# A nanobody against octopus profilin

The starting design was a 116-residue nanobody (VHH) lying across a mostly helical face of octopus profilin, a member of a family of actin-binding proteins. Every structure here was computed, and every verdict on binding came from a prediction about the interface rather than a measurement.

Target sequence: MNSLAFAPASHYHQNSSWKKWLEHLLKNFKNLELREAGLVLHSGLTLSRSKGFKITNKELQHIGNCFCDPTIELISLNGITYCIKVFTPTQLVAFNGARYVVISKTQSMFIILLCSSPKKSRALSDWLKIAASKIIDPQP

Starting nanobody: EVQLQASGGGLVQAGGSLRLSCAASRSISSFFTMGWYRQAPGKQRELVASIFDGGFTNYPDSVKGRFAISRDNAENTVYLQMNSLKPEDTAVYYCNTLNYGAEEFWGQGTQVTVSS

The two are predicted to dock like this:
């Protein structure tokens, strides 16, 4: 087994930095009705999350499957099932009525935003694409 | 609408230092992130430093430990301190911002040339 392929969380910035990052994001995007957010490593480790962000390991594994298999049409998060409407290798957007989710995939993590103003989903997804590009993942 | 002016480039010998400045026409306290990119002739533009609202910074391995990004909210300016410069750091350096309003802005480039 190549143990270097599984880097510990200590290769990332301190949890307090990610917590502040997420707190500022939630505060500044209340007008877009961003309700919950999480930064989760592909390995399953949560770097930071909002209070109501509670995804299961099964849900996380399914997120990974969605990025590998574009025929998957449904995704479940916090016990709510969403229909995937926009998909690229690095981002998906899924809807359930007035709720939607945007997930961007970086080399090492998922950035997951849970929102309730679907008319603004394009603006938020475009913004997140740019924001994710400014996060530099450590080498495995 | 947001104007970014990058300055501080020039010619420097290997091992030397330069400090780049990026002055913004609006308060930088409203920006989600500010950063520096560089582009050498014939190469793709690459991110070399970013600073997020809340103070989080990150760098690629090629410059980590040598470059430091910082911000001065009172002066609406972001800095890139570049130490231990190498010839491979020769490039045009661009500053860039992303605000919470979903717009990305770019400054003019400033040339950095590192001679051996």
């Amino acid at each position: 087994m190549n143990s270097l392929a599984f880097a510990p969380a200590s290769h990332y910035h301190q949890n307090s930095s990610w917590k502040k990052w997420l707190e500022h994001l939630l505060k500044n995007f209340k007008n877009l009705e961003l309700r919950e957010a999480g930064l989760v490593l592909h390995s399953g480790l949560t770097l930071s999350r909002s209070k109501g962000f509670k995804i299961t390991n099964k849900e996380l594994q399914h997120i990974g499957n969605c990025f590998c298999d574009p025929t998957i049409e449904l995704i479940s998060l916090n016990g709510i099932t969403y229909c995937i409407k926009v998909f690229t290798p690095t981002q998906l957007v899924a809807f359930n009525g007035a709720r939607y989710v945007v997930i961007s995939k970086t080399q090492s993590m998922f950035i997951i935003l849970l929102c309730s103003s679907p008319k603004k989903s394009r603006a938020l997804s475009d913004w997140l694409k740019i924001a994710a590009s400014k996060i530099i993942d450590p080498q495995p | 609408e947001v104007q970014l002016q990058a300055s501080g480039g020039g010619l420097v010998q290997a091992g030397g230092s330069l400090r780049l400045s990026c002055a913004a026409s609006r308060s930088i306290s409203s920006f989600f992130t500010m950063g520096w990119y560089r582009q050498a002739p014939g190469k793709q533009r690459e991110l070399v430093a970013s600073i997020f609202d809340g103070g989080f910074t990150n760098y690629p391995d090629s410059v980590k430990g040598r470059f430091a990004i910082s911000r001065d909210n009172a002066e609406n300016t972001v800095y890139l301190q570049m130490n231990s410069l190498k010839p491979e750091d020769t490039a045009v350096y661009y500053c860039n911002t992303l605000n919470y309003g979903a717009e990305e802005f770019w400054g003019q480039g400033t040339q950095v040339t590192v001679s051996s």

Numbering runs sequentially along each chain, not by an antibody scheme. The target's Lys134 was hydrogen-bonded by the nanobody's Tyr37 and Asn96, and at its backbone by Ser50, while forming a salt bridge with Glu104. The nanobody's Phe32 and Phe52 rested against target Trp21. From CDR3, Leu98 covered target Trp127, Ile130, Ala131 and Lys134, and Tyr100 reached target Asn28 and Phe29.

Each mutant was made from the best design so far, the incumbent, and compared with it.

## CDR1 and CDR2 along Lys134, His24 and Ile136

Thr33Asn, in CDR1, brought a predicted gain in complex formation and became the incumbent. Threonine and asparagine both lay against the target's Lys134. The edit exchanged a β-branched side chain for a polar amide, but no new hydrogen bond appeared, and the contacts left the gain unexplained.

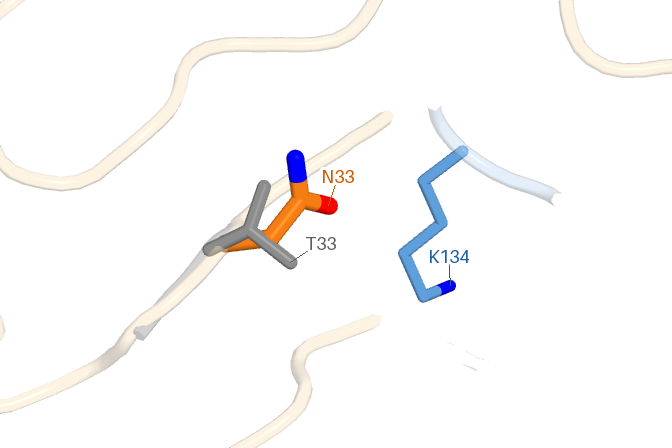
Thr33Asn beside target Lys134, with the old side chain gray, the new one orange and target residues blue, as in all close-ups. Only one of the repeated predictions is pictured each time, with dashes for its possible hydrogen bonds; the discussion ignores those that don't recur across predictions.

The Gly54Leu mutant was expected to bind far less tightly than the incumbent and was discarded. This CDR2 glycine had only grazed the target's Lys20 and His24, whereas leucine pressed against His24. The added contact was no advantage, perhaps because the loop needed glycine's backbone freedom or had little room for bulk.

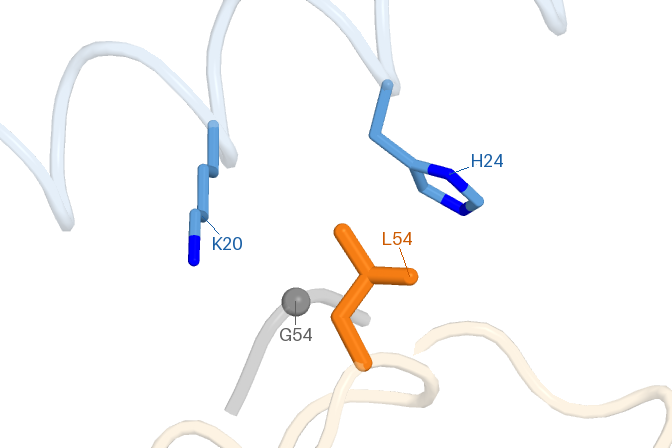
Gly54Leu with target Lys20 and His24.

With Asp53Asn, next door, predicted binding went down, and aspartate stayed. It had both touched and hydrogen-bonded to the target's His24; asparagine kept the touch but lost the bond. As the two residues are nearly the same size, the carboxylate was probably the better partner for the imidazole ring.

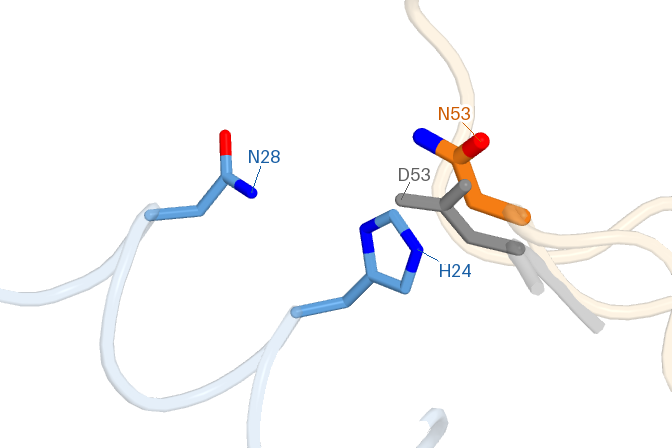
Asp53Asn with target His24 and Asn28.

For Asn58Gln, also in CDR2, the computed consequence was a gain, and the edit was carried forward. Glutamine, like asparagine, lay against the target's Ile136 and hydrogen-bonded to its backbone, although framework Pro60 lost contact with that residue. The extra methylene may have let the amide reach its partner more comfortably.

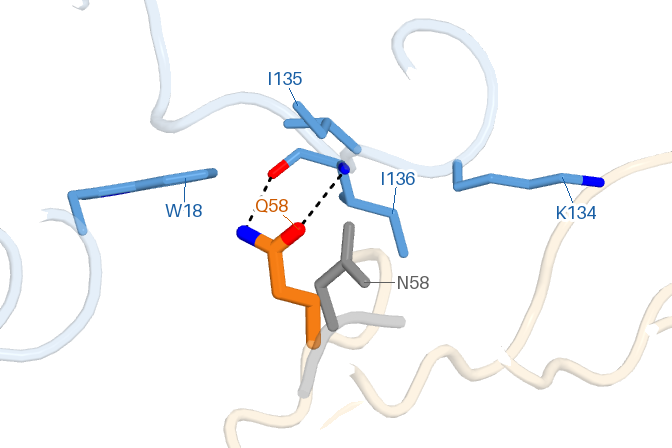
Asn58Gln with target Trp18, Lys134, Ile135 and Ile136.

The double mutant Asn33Leu/Tyr59Pro was predicted to hold the target much more weakly and was set aside. Leucine added target Ala131 to the Lys134 contact, while position 59 in CDR2 remained at the fringe of target Ile136. The pose shifted: the nanobody's Phe52 left Lys134 and Ile135, and its Phe32 traded Ala131 for target Leu25. Proline can disrupt a β-strand, but neither edit was tested alone.

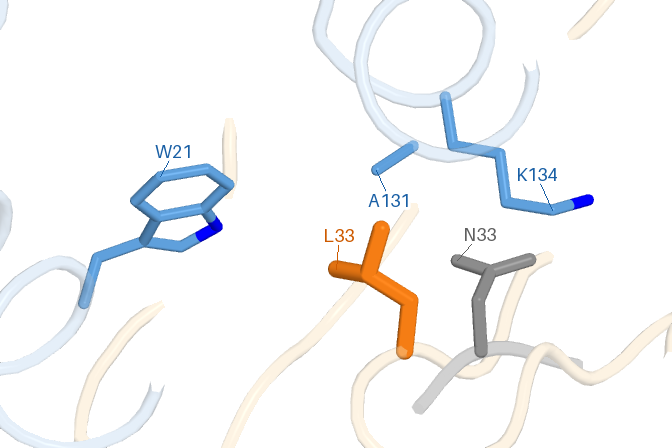
Asn33Leu with target Trp21, Ala131 and Lys134.

## CDR3 and Phe52 on the helical face

After Asn99Ser, in CDR3, modelled binding stayed about level, and the incumbent kept its asparagine. Both residues hydrogen-bonded to the target's Trp127 through the backbone, which probably explained why the side chain could be shortened with so little effect.

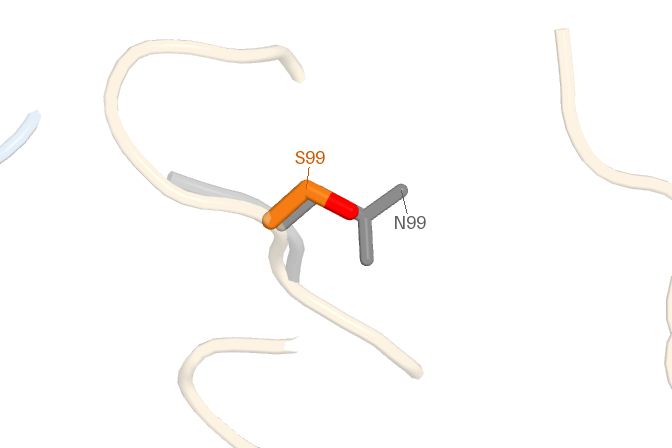
Asn99Ser, with no target residue close enough to be drawn.

Phe52Lys caused a large predicted loss and was dropped. The CDR2 phenylalanine had nestled among the target's Trp21, Lys134 and Ile135; with lysine, the complex could not be modelled with confidence. A flexible, positively charged chain was presumably a poor substitute for a ring on this largely nonpolar patch, particularly beside another lysine.

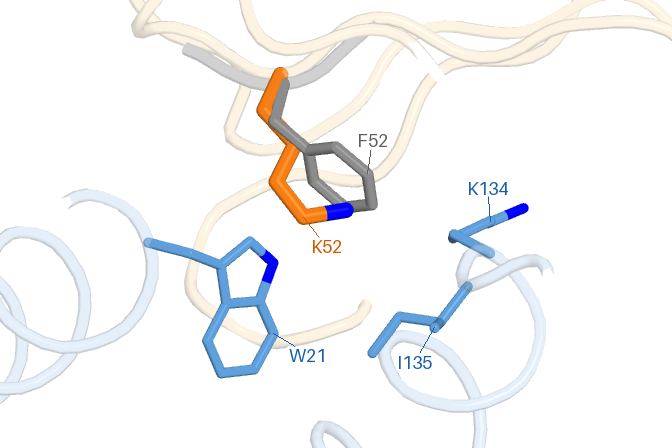
Phe52Lys laid onto the earlier design's pose, with target Trp21, Lys134 and Ile135.

The Tyr100Gly mutant was expected to bind much less tightly, so tyrosine remained. In the incumbent, this CDR3 ring spanned the target's Leu25, Asn28, Phe29 and Trp127, whereas glycine scarcely brushed the site. The nanobody's Phe32 gained target His24 and Leu25 and lost Ala131, a rearrangement that apparently could not replace the surface buried by the ring.

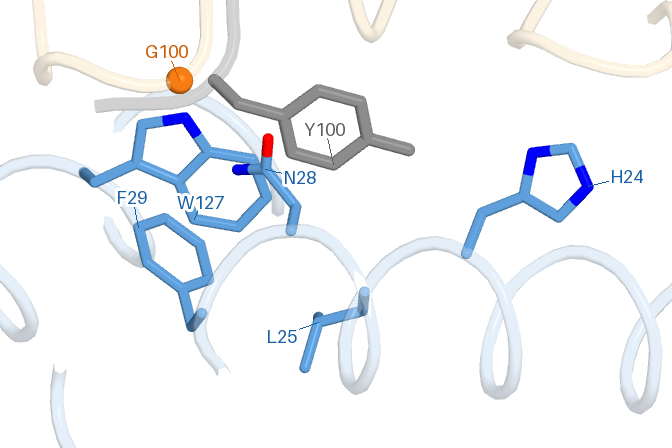
Tyr100Gly with target His24, Leu25, Asn28, Phe29 and Trp127.

With Leu98Met/Tyr100His, predicted binding fell sharply, and neither edit was kept. Methionine retained leucine's target partners, Trp127, Ile130, Ala131 and Lys134. The smaller, more polar histidine touched Asn28 and made a backbone hydrogen bond to Trp127, but no longer reached Leu25 or Phe29. The nanobody's Asn99 lost its own bond to Trp127. These changes cast suspicion on histidine without clearing methionine.

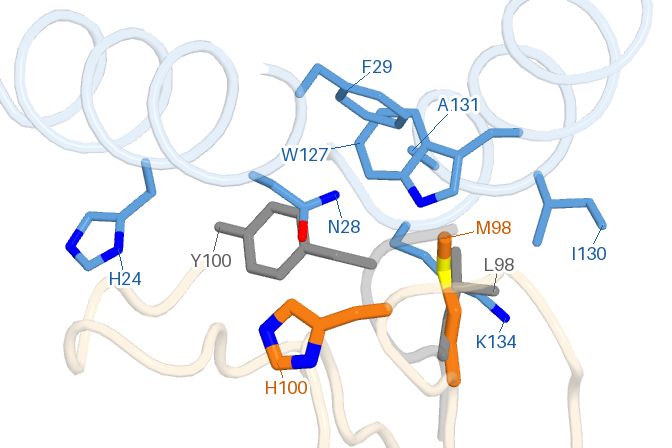
Leu98Met/Tyr100His with target His24, Asn28, Phe29, Trp127, Ile130, Ala131 and Lys134.

## CDR1 and CDR3 around Trp127

Phe31Leu/Met34Trp yielded a computed gain and became the incumbent. Neither CDR1 position made steady contact with the target, before or after. Elsewhere, the nanobody's Phe32 gained target Lys134 and its Ala102 gained Trp127, while Leu98 left Trp127 and Glu104 left target Ile130. The pair may have acted indirectly by reseating the loops, and the credit could not be assigned to either edit.

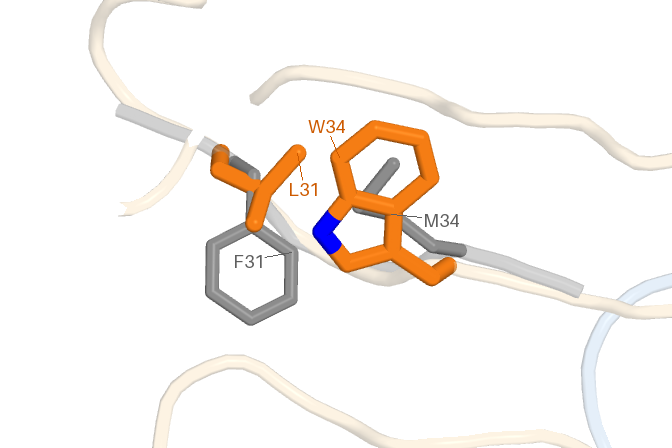
Phe31Leu/Met34Trp, with no target residue close enough to be drawn.

The Tyr100Leu mutant was predicted to bind far more weakly and was not adopted. Leucine still met the target's Asn28 and Phe29 but fell short of Leu25 and Trp127. The nanobody's Phe32 also lost Ala131 and Lys134, and Ser50 lost its bond to the Lys134 backbone. Hydrophobicity alone seemed insufficient here without tyrosine's reach and shape.

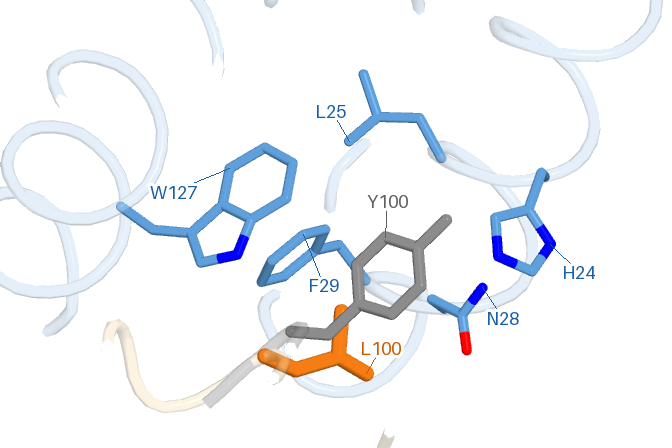
Tyr100Leu with target His24, Leu25, Asn28, Phe29 and Trp127.

With Leu98Asn, modelled binding dropped steeply, and leucine stayed. It had lain across the target's Ile130, Ala131 and Lys134, but the mutant yielded no reliable bound structure. Asparagine is close to leucine in size, so the likely cost was placing a polar amide against a hydrocarbon surface.

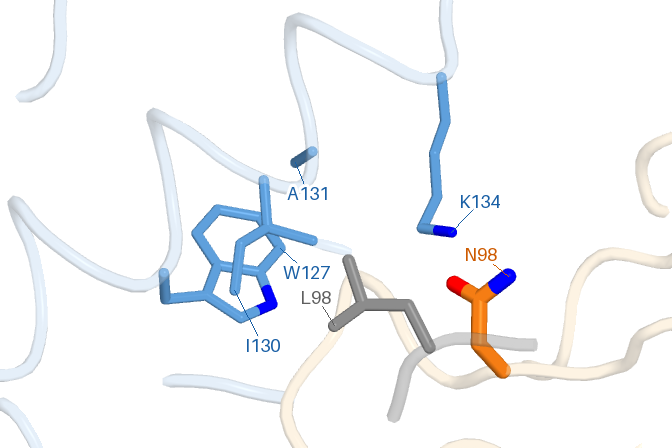
Leu98Asn with target Trp127, Ile130, Ala131 and Lys134.

## The aromatic contacts at Trp21 and Phe29

The predicted consequence of Phe52Trp was a loss, and the incumbent stood. Tryptophan kept the contacts with the target's Trp21, Lys134 and Ile135. However, the nanobody's Phe32 and Ser50 lost, respectively, their contact and their backbone-directed bond with Lys134. The larger ring may have crowded its neighbors.

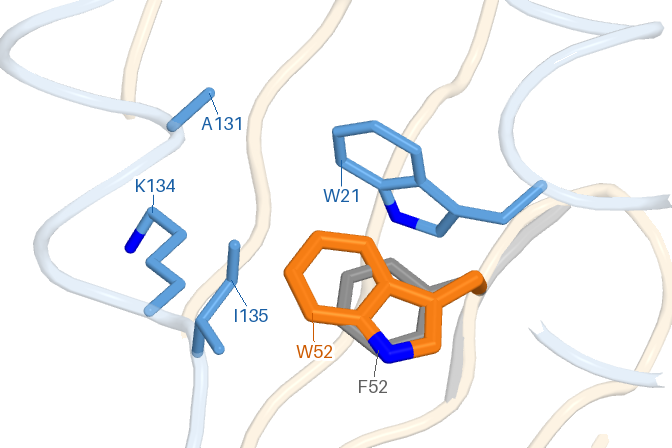
Phe52Trp with target Trp21, Ala131, Lys134 and Ile135.

The Asn33Ile/Tyr100Phe mutant was expected to bind much less tightly and was discarded. Phenylalanine preserved tyrosine's contacts with the target's Leu25, Asn28, Phe29 and Trp127. Isoleucine touched target Ala131 as well as Lys134, while the nanobody's Phe32 lost both. This echoed the earlier leucine at position 33 and suggested competition with Phe32, although the missing tyrosine hydroxyl might also have mattered.

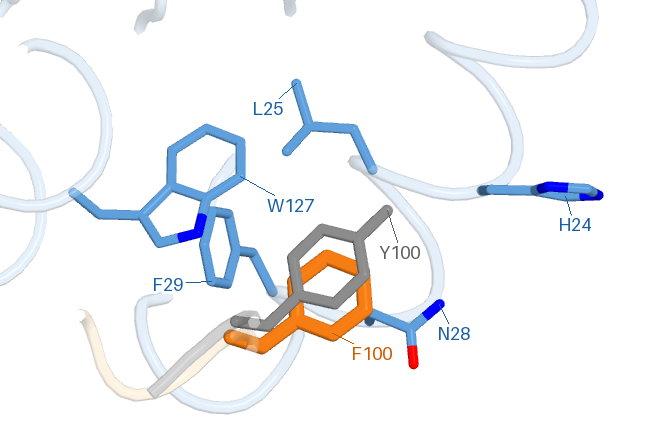
Tyr100Phe with target His24, Leu25, Asn28, Phe29 and Trp127.

When Tyr100Gly was made in the newer incumbent, predicted binding again fell sharply, and the edit was dropped. Glycine formed a backbone hydrogen bond to the target's Trp127, but the ring's contacts were gone. The nanobody's Asp53 now bonded to target His24 through the backbone instead, and Gln58 lost a contact with target Trp18. A backbone bond apparently could not stand in for the ring.

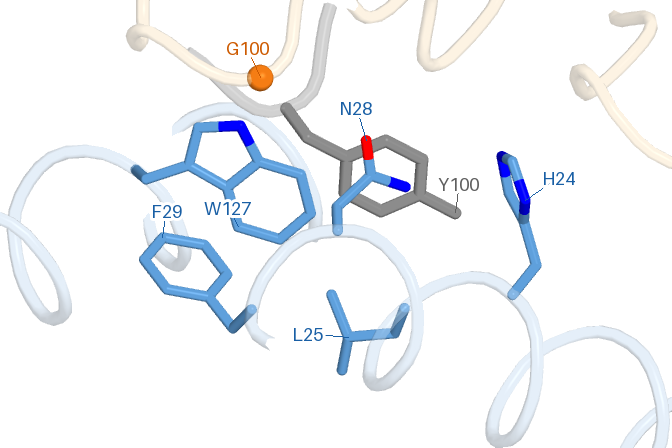
Tyr100Gly with target His24, Leu25, Asn28, Phe29 and Trp127.

Phe52Tyr produced a computed loss, so phenylalanine was retained. Tyrosine stayed against the target's Trp21 but left Lys134 and Ile135. The nanobody's Phe32, Asn33 and Ser50 also lost their interactions with Lys134, although Glu104 moved against it. As with tryptophan, the site seemed to have little room for anything beyond a plain phenyl ring.

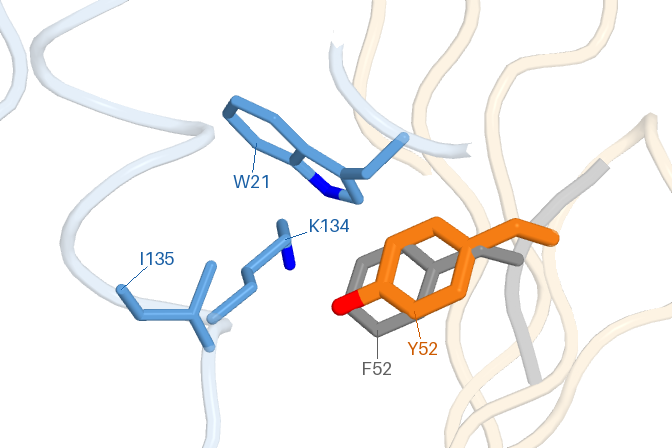
Phe52Tyr with target Trp21, Lys134 and Ile135.

The Phe32Ser mutant was predicted to bind far less tightly and was set aside. This CDR1 phenylalanine had bridged the target's Trp21, Trp127, Ala131 and Lys134, whereas serine only skimmed Trp127. The nanobody's Asn33 gained a hydrogen bond to Trp21, but Tyr37 lost its bond to Lys134 and Asp53 its bond to target His24. The ring probably both filled a nonpolar hollow and kept the surrounding polar groups aligned.

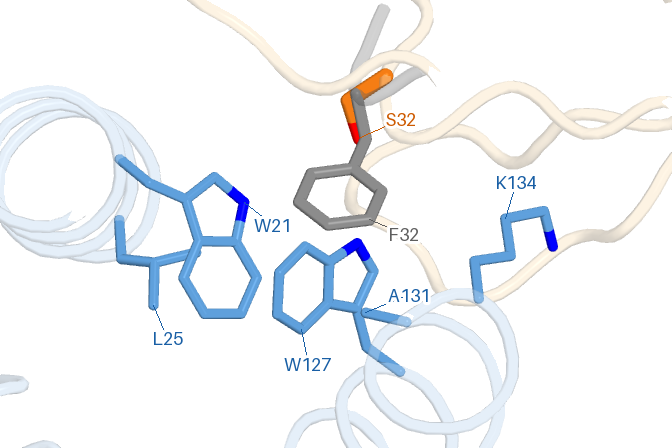
Phe32Ser with target Trp21, Leu25, Trp127, Ala131 and Lys134.

## What the profilin surface asked of a binder

The best design overall carried Phe31Leu/Thr33Asn/Met34Trp/Asn58Gln. Its interface was modelled with confidence, and its predicted binding was far better than that of the starting design.

Final nanobody: EVQLQASGGGLVQAGGSLRLSCAASRSISSLFNWGWYRQAPGKQRELVASIFDGGFTQYPDSVKGRFAISRDNAENTVYLQMNSLKPEDTAVYYCNTLNYGAEEFWGQGTQVTVSS

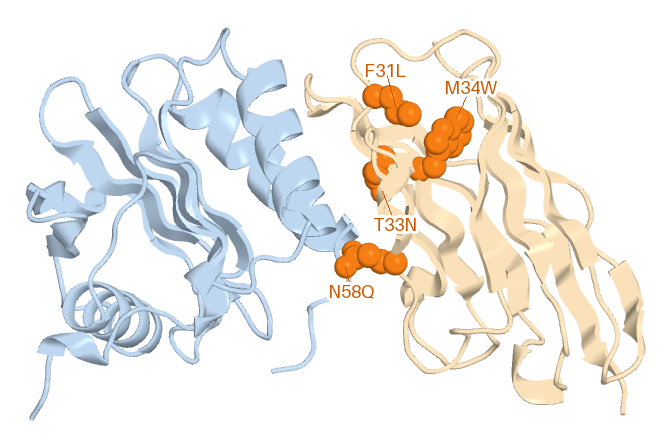
The final complex, with the target pale blue, the nanobody pale orange and the side chains that differ from the start shown as orange spheres.

The predictions favored a binder that covered the nonpolar surface around the target's Trp21 and Trp127 while enclosing Lys134. On the nanobody, this meant phenylalanine at 32 and 52, leucine at 98, and tyrosine at 100 stretching from target Leu25 and Phe29 to Trp127. The nanobody's Tyr37, Ser50, Asn96 and Glu104 supplied polar partners for Lys134 in both the starting and final designs, though none was varied.

Around this core, the predictions preferred aspartate at 53 facing target His24, glycine at 54, asparagine at 33, and glutamine at 58 bonding to the backbone of target Ile136. Leu31 and Trp34 were favored as a pair despite making no steady contact, and position 99 tolerated serine.

The predictions argued against shrinking the side chains at 32 or 100, putting a polar amide at 98, charging or enlarging the ring position at 52, removing the charge at 53, and adding bulk at 54. Leucine and isoleucine at 33 also warranted caution, although each was seen only alongside another edit.